# Mutating a minibinder against S-adenosylmethionine decarboxylase

The target is S-adenosylmethionine decarboxylase.

Target sequence: MWGQHLILDLGDCDREAIKDPNRIRRFSSDLVDAIDMKAFGDPVLEHFATHDPQASGYTLVQLIETSNITAHFAEQSGDVYLDVFSCRAFPEEKAIAVCEKYFAPRHIKRTSLMRGTQRTPASNAA

Starting binder sequence: SPGERMVSALESTFRKKRRTEAYRENPDGVRASVMQAFESVVATAGIPPEEVETLRRRVEALLAQ

This is the structural model for those sequences.
Amino acid sequence: MWGQHLILDLGDCDREAIKDPNRIRRFSSDLVDAIDMKAFGDPVLEHFATHDPQASGYTLVQLIETSNITAHFAEQSGDVYLDVFSCRAFPEEKAIAVCEKYFAPRHIKRTSLMRGTQRTPASNAA
Amino acid sequence: SPGERMVSALESTFRKKRRTEAYRENPDGVRASVMQAFESVVATAGIPPEEVETLRRRVEALLAQ
Repeated sequence: MWGQHLILDLGDCDREAIKDPNRIRRFSSDLVDAIDMKAFGDPVLEHFATHDPQASGYTLVQLIETSNITAHFAEQSGDVYLDVFSCRAFPEEKAIAVCEKYFAPRHIKRTSLMRGTQRTPASNAA
Repeated sequence: SPGERMVSALESTFRKKRRTEAYRENPDGVRASVMQAFESVVATAGIPPEEVETLRRRVEALLAQ
């Protein structure tokens, strides 16, 4: 099965939002809905990195059938490192919109990887 | 530890997934999803290096059944 992997680096987010475990759990639920998928089990949320302050913060894992969402919320820098991996296509722009709603990042770096042999550059194949 | 709790949650979820239609239709996809989630946590969460290989072996053993 080919897959889609969206990597979002959210910069300088709302610092209270990324430290709020209840907001992060709501984000997980809304993101799953926005990409038209169904959560498998509750989101797993753990606070990491007591010995490395630069990495300190929550880590989220939300499993979906053959997919997952993972995110690490770096409290000191205000950055969020999000991965959405799916064996099914999903609307990346909707995923980005949920990130904006919940964490108000000042900038976003997007990397999108699609696995397949049939990709044609836009309009070139006419 | 946070890493142990994370892996315990993945173990519990995978055992439930094995009983689902999604697993029967695409067991390799379900396994890949669990492993990829673990590797993403390793890459971002700052798990102490001495824990990583033990936790990886647990996940690998889980997925080998």

Every structure and binding outcome described here is predicted by computation, and none has been measured.

Trial 1. The mutation p.Pro2Ala replaces a proline in the binder's first helix that rests against target Phe48. The variant's predicted grip on the target neither tightens nor loosens, so the starting design remains the running best. Alanine also touches Phe48, which suggests that this contact does not need the proline ring.

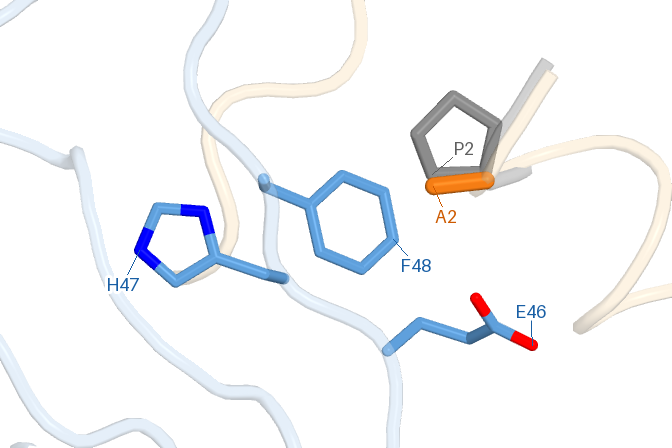
Binder p.Pro2Ala, with the old side chain in gray, the new one in orange, and target Glu46, His47 and Phe48 in blue. Each close-up shows one of several predicted models, with close polar atoms joined by dashes; a bond that most other predictions lack is treated as absent in the text.

Trial 2. The mutation p.Ala45Ser adds a hydroxyl to a binder loop residue lying against target Phe48 and Thr59. Under this change, computed affinity moves upward, and the variant becomes the running best. Serine keeps the Phe48 contact and hydrogen-bonds to Thr59, so the gain probably comes from pairing a polar group while adding little bulk.

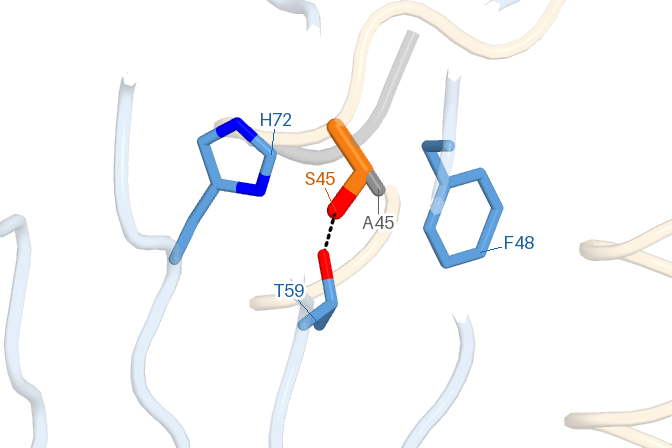
Binder p.Ala45Ser beside target Phe48, Thr59 and His72.

Trial 3. Here p.Thr13Leu changes a first-helix residue touching target Phe40 and Leu63, and p.Ser40Arg changes a third-helix residue touching target Thr70. With both, the binder is predicted to bind more tightly, and both are carried forward. Leucine offers the same nonpolar partners more hydrocarbon, while arginine keeps Thr70 and adds a salt bridge to target Asp83. Either could explain the gain, which comes even though binder Lys17 loses touch with target Leu63.

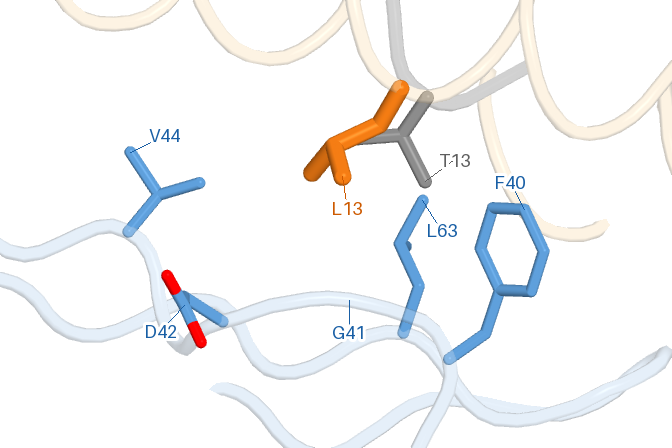
Binder p.Thr13Leu beside target Phe40, Val44 and Leu63.

Trial 4. The mutation p.Val41Leu lengthens a third-helix side chain that sits on target Thr59. Should the binder carry it, affinity is expected to fall, so valine stays. Leucine reaches target Phe48 as well as Thr59, and the contacts alone do not explain the loss. Its shape may simply fit these strands less comfortably.

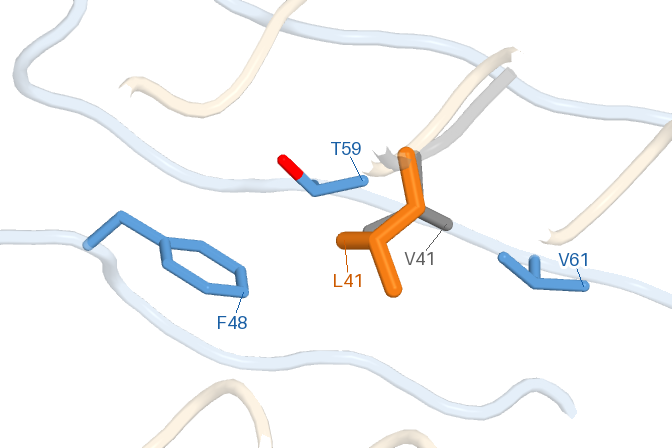
Binder p.Val41Leu with target Phe48, Thr59 and Val61.

Trial 5. This trial pairs p.Met6Asn with p.Ser45Tyr. Binder Met6, in the first helix, spreads across target Val44, Glu46, Phe48, Thr59 and Val61, while binder Ser45 touches Phe48 and bonds to Thr59. The modelled grip loosens sharply, and the pair is dropped. No reliable bound arrangement emerges, so new contacts cannot be read. Asparagine may be too short and polar for its patch, or tyrosine too large for the loop site.

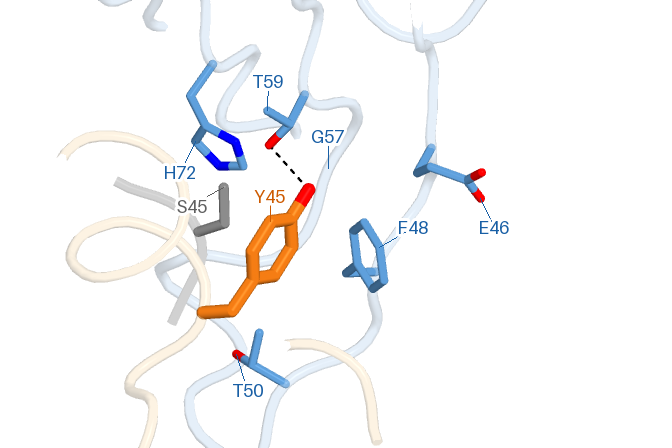
Binder p.Ser45Tyr with target Phe48, Thr59 and His72.

Trial 6. The mutation p.Met6Phe puts a ring on methionine's broad patch, and p.Leu13Gln puts an amide where leucine meets target Phe40 and Leu63. Under these mutations, predicted affinity moves downward, and the running best stands. Phenylalanine retains only target Val44 and Val61. Glutamine keeps Leu63 and bonds to the backbone of target Asp42, but leaves Phe40. The lost packing seems to outweigh that bond and the new contacts of binder Ala22 and Val30 with target Glu65 and Thr66, respectively.

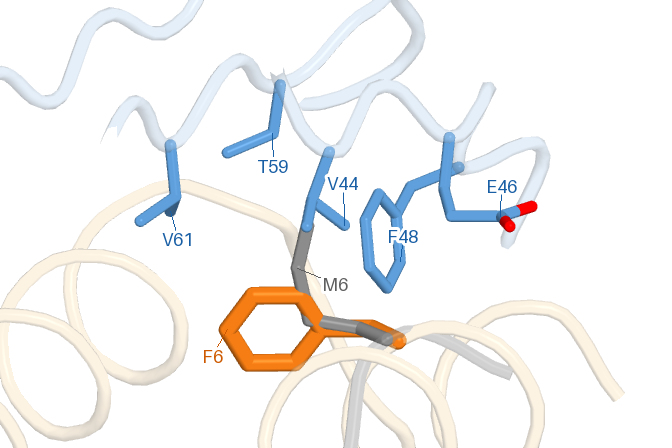
Binder p.Met6Phe among target Val44, Glu46, Phe48, Thr59 and Val61.

Trial 7. Here p.Met6Arg brings a charge to the patch around target Val44 and Val61, and p.Ala22Val enlarges a second-helix residue that only grazes target Glu65. With these, the modelled binder appears to bind far less tightly, and neither is kept. The prediction settles on no dependable complex. Burying a charge among nonpolar groups is a plausible cost, though the valine's share is unknown.

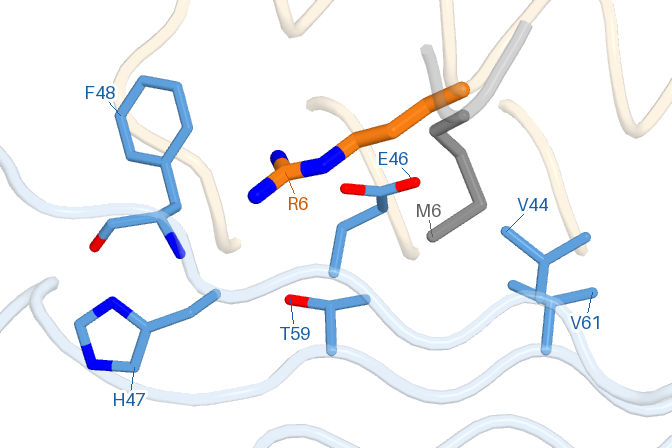
Binder p.Met6Arg near target Val44, Glu46, Phe48 and Val61.

Trial 8. The mutation p.Pro2Ala returns alongside p.Lys17Met. In the running best, Pro2 touches target His47 and Phe48, while Lys17, also in the first helix, lies against target Phe40 and Glu65 and bonds to the backbone of Ile64 and Glu65. Should the binder carry both, its affinity is predicted to rise, making this the new running best. Alanine keeps Phe48, methionine keeps lysine's packing without its hydrogen bonds, and binder Ala22 settles against Glu65. Since p.Pro2Ala alone is neutral in the starting design, methionine is the likelier contributor, perhaps because an uncharged chain is easier to bury beside Phe40.

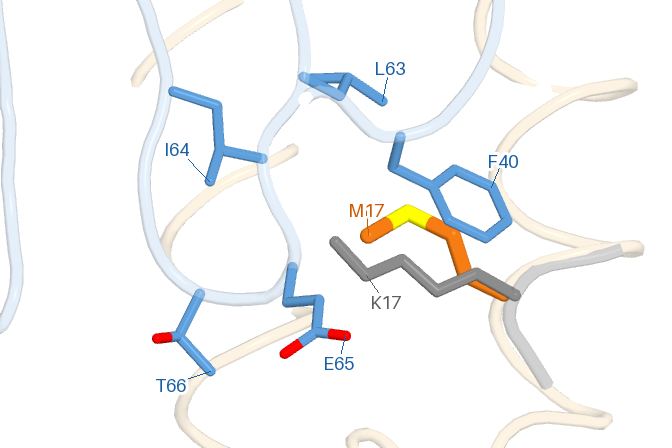
Binder p.Lys17Met beside target Phe40, Ile64 and Glu65.

Trial 9. The mutation p.Leu13Ala trims the leucine on target Phe40 and Leu63, while p.Thr20Val alters a binder loop residue that also meets Phe40. The computed grip loosens greatly, and the pair is discarded. Valine preserves its contact, but alanine scarcely reaches either partner. Lost hydrophobic packing at binder position 13 is a reasonable explanation, although the two effects are not separated.

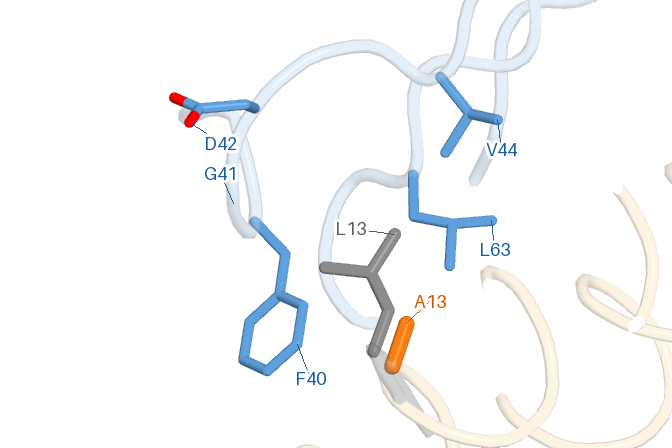
Binder p.Leu13Ala with target Phe40, Val44 and Leu63.

Trial 10. This trial combines p.Met6His, on the target's Val44 and Val61 patch, with p.Thr44Leu, at a third-helix residue touching target His72. Under the pair, modelled affinity moves downward, so the running best is unchanged. Leucine keeps His72 and adds target Tyr81, but histidine gives up methionine's contacts with target Glu46, Phe48 and Thr59. As with phenylalanine, a rigid ring may follow this surface less well than a flexible chain.

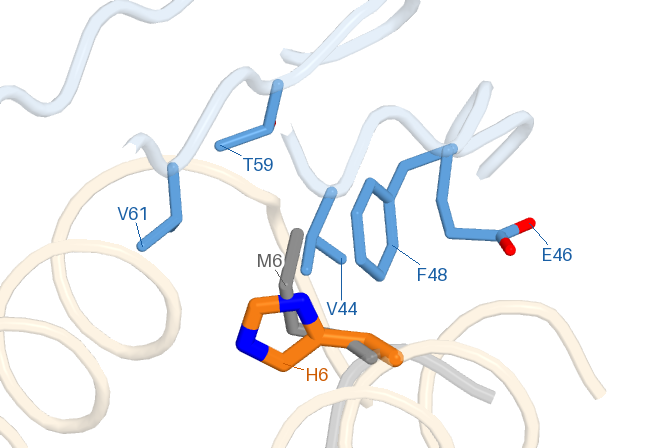
Binder p.Met6His among target Val44, Glu46, Phe48, Thr59 and Val61.

Trial 11. The mutation p.Ala37Tyr places a large aromatic group in the third helix, where alanine meets target Asn68. With it, the binder is predicted to bind much less tightly, and alanine is retained. The variant cannot be placed on the target with any certainty. The helix probably lies too close to the target here to leave room for a ring.

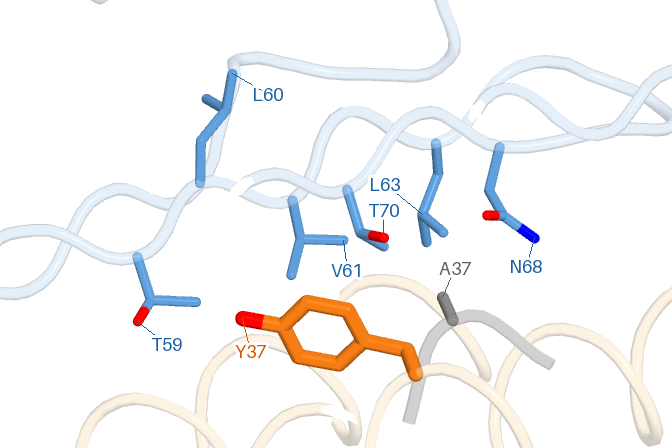
Binder p.Ala37Tyr near target Val61, Leu63, Asn68 and Thr70.

Trial 12. Two binder loop residues change: p.Ser45Phe replaces the serine on target Phe48 and Thr59, and p.Pro48Ala replaces a proline against target His51. Should the binder carry both, its affinity is expected to fall steeply, so neither is adopted. The new phenylalanine touches Phe48 but cannot hydrogen-bond to Thr59, alanine finds no lasting partner, and binder Val41 parts from target Phe48. Crowding, the missing bond and the lost proline contact could all contribute.

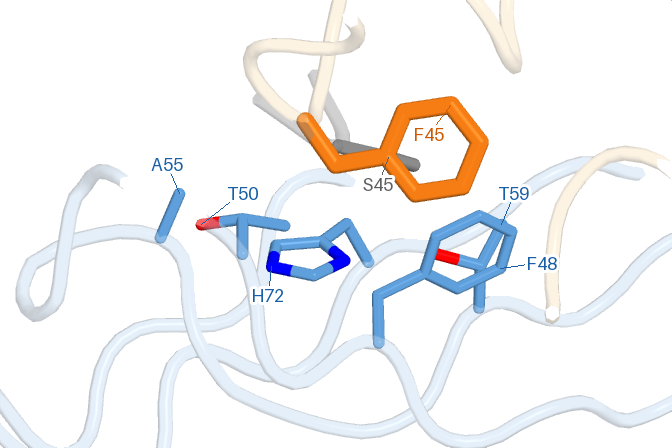
Binder p.Ser45Phe beside target Phe48, Thr59 and His72.

Trial 13. In the first helix, p.Arg5Tyr replaces an arginine salt-bridged to target Glu46, and p.Met17Ser shortens the side chain on target Phe40 and Glu65. The predicted grip loosens severely, and the running best stands. Tyrosine touches Glu46 without pairing its charge, and serine retains only Phe40. Binder Lys16 also loses target Phe40, and binder Val41 loses target Phe48. Weaker charge pairing and thinner packing may share the blame.

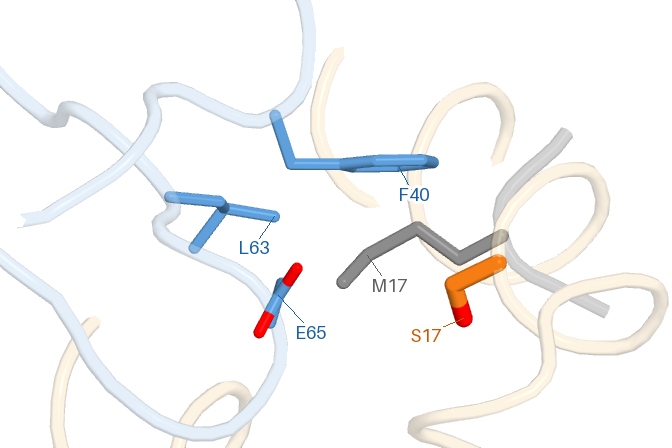
Binder p.Met17Ser with target Phe40, Leu63 and Glu65.

Trial 14. The mutations p.Arg5Glu and p.Arg40Met replace the arginines paired with target Glu46 and Asp83, respectively. Under them, computed affinity moves far downward, so both arginines stay. Glutamate sets a negative charge near Glu46, while methionine touches target Thr70 and Ala71 but leaves Asp83. Contacts also shift along the third helix: binder Ala37, for example, trades target Asn68 for Val61. Losing the salt bridges while adding repulsion is the likely cost, though it cannot be divided between the mutations.

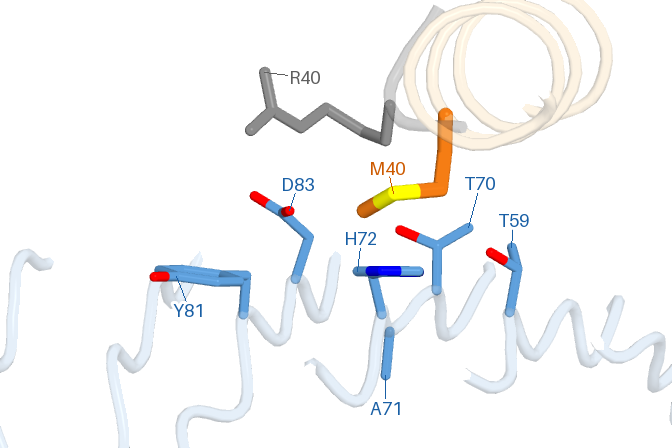
Binder p.Arg40Met near target Thr70, Ala71 and Asp83.

Trial 15. The mutation p.Ile47Met swaps a branched loop side chain on target Phe48 for an unbranched one. With it, the modelled binder appears to bind about as tightly, and the running best keeps isoleucine. Methionine still meets Phe48, binder Thr44 moves from target His72 to Tyr81, and binder Ser45 gains packing against target Thr59. This site seems to accept more than one hydrophobic shape.

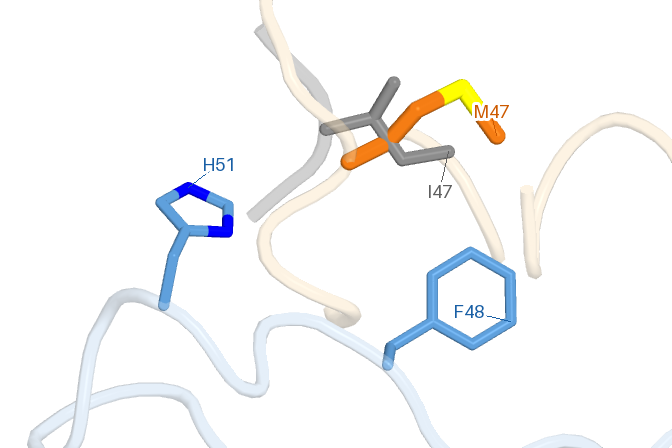
Binder p.Ile47Met beside target Phe48 and His51.

Trial 16. Here p.Ala9Val enlarges a first-helix residue facing target Val44, and p.Val41Tyr enlarges the valine that now contacts target Phe48 and Thr59. Should the binder carry both, its affinity is predicted to drop sharply, and they are set aside. There is no trustworthy bound structure to inspect. Extra bulk at either position could hold the helices away from the target's strands.

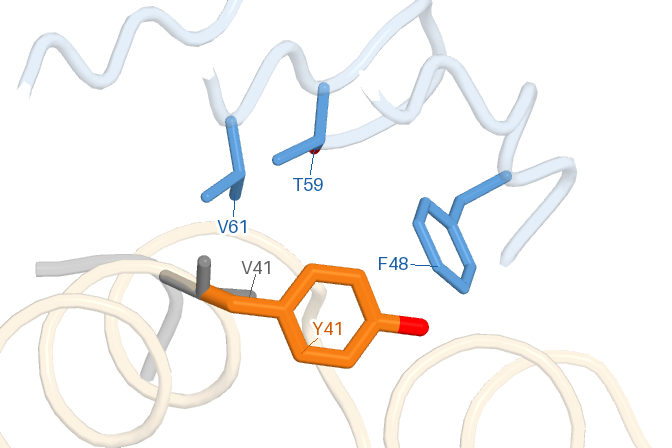
Binder p.Val41Tyr with target Phe48, Thr59 and Val61.

Trial 17. The mutation p.Ala2Pro restores proline against target Phe48, while p.Leu13Glu puts an acid where leucine covers target Phe40 and Leu63. The computed grip loosens, and neither is carried forward. Proline keeps Phe48, but glutamate holds only Leu63. Binder Met17 gains target Leu63, and binder Val41 loses target Phe48. Because proline and alanine perform alike in trial 1, the charge on a nonpolar patch is the likelier cause.

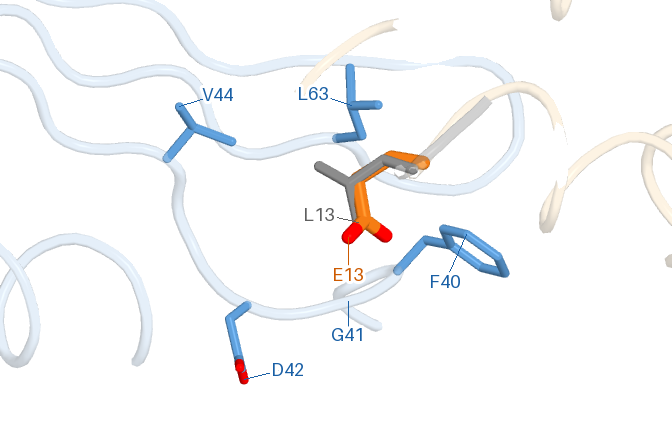
Binder p.Leu13Glu near target Phe40, Asp42 and Leu63.

Trial 18. The mutation p.Val41Thr exchanges a methyl for a hydroxyl in the side chain on target Phe48 and Thr59. Under it, predicted affinity moves downward, and valine remains. Threonine touches Thr59 but no longer Phe48. As the two side chains are similar in shape, the result suggests that nonpolar character matters here along with size.

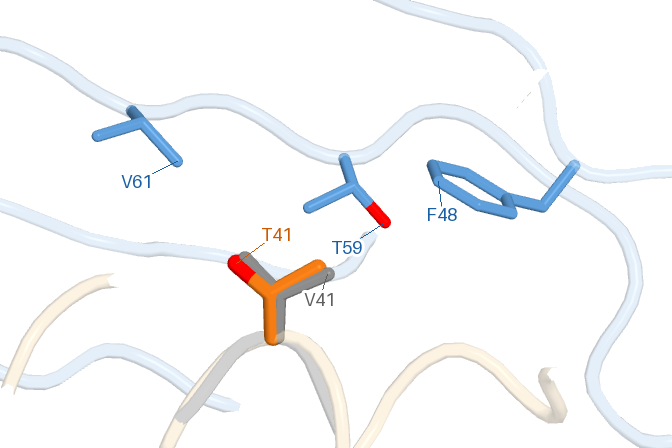
Binder p.Val41Thr beside target Phe48, Thr59 and Val61.

Trial 19. The mutation p.Gln36Val changes a third-helix residue on target Phe85, and p.Ile47Val shortens the loop residue on target Phe48. With both, the binder is predicted to bind about as tightly as the running best, which stays in place. Each valine preserves its predecessor's contact, suggesting that both sites are tolerant, although opposing effects could be cancelling.

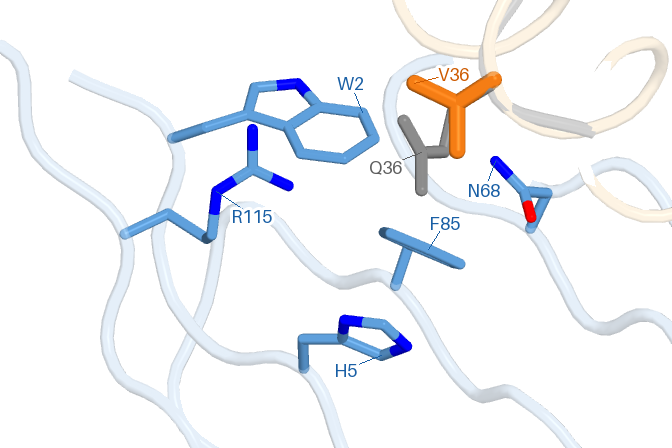
Binder p.Gln36Val near target Asn68, Phe85 and Arg115.

The overall best is the design from trial 8, carrying p.Pro2Ala, p.Thr13Leu, p.Lys17Met, p.Ser40Arg and p.Ala45Ser. It is predicted to bind far better than the starting design, and its interface is modelled with confidence.

Final binder sequence: SAGERMVSALESLFRKMRRTEAYRENPDGVRASVMQAFERVVATSGIPPEEVETLRRRVEALLAQ

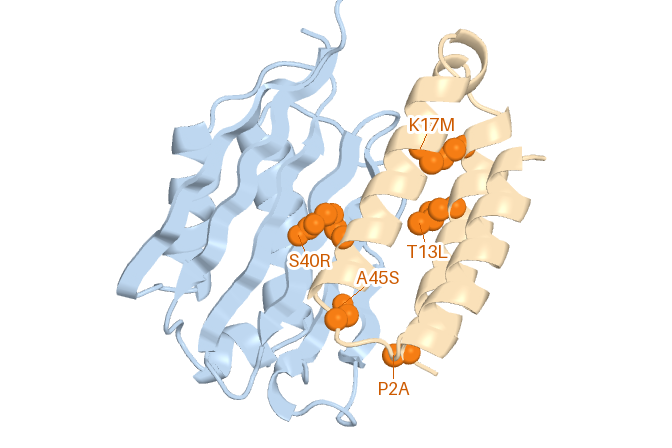
The whole final complex, with the target in pale blue, the binder in pale orange, and side chains that differ from the start as orange spheres.

The predictions favor a binder that covers this target's nonpolar patches with closely fitted hydrophobic side chains. Binder Met6 spans the strands around target Val44, Phe48 and Val61. Binder Leu13 and Met17 gather around target Phe40, with binder Leu10 and Leu13 covering target Leu63. At binder position 41, compact, nonpolar valine is preferred to leucine or threonine. The favored polar residues each have a partner: binder Ser45 hydrogen-bonds to target Thr59, and binder Arg5 and Arg40 pair with target Glu46 and Asp83. Binder positions 2, 36 and 47 seem to allow some freedom.

The predictions disfavor a bulky ring at binder position 37. They also argue against aromatic residues at 41 and 45, rings or polar groups at 6, small or polar residues at 13, a short side chain at 17, and removal of the arginines, though these lessons rest on paired mutations and are less certain. Overall, they favor small residues where the binder lies close, hydrophobic chains over the nonpolar patches, and positive charges facing target Glu46 and Asp83.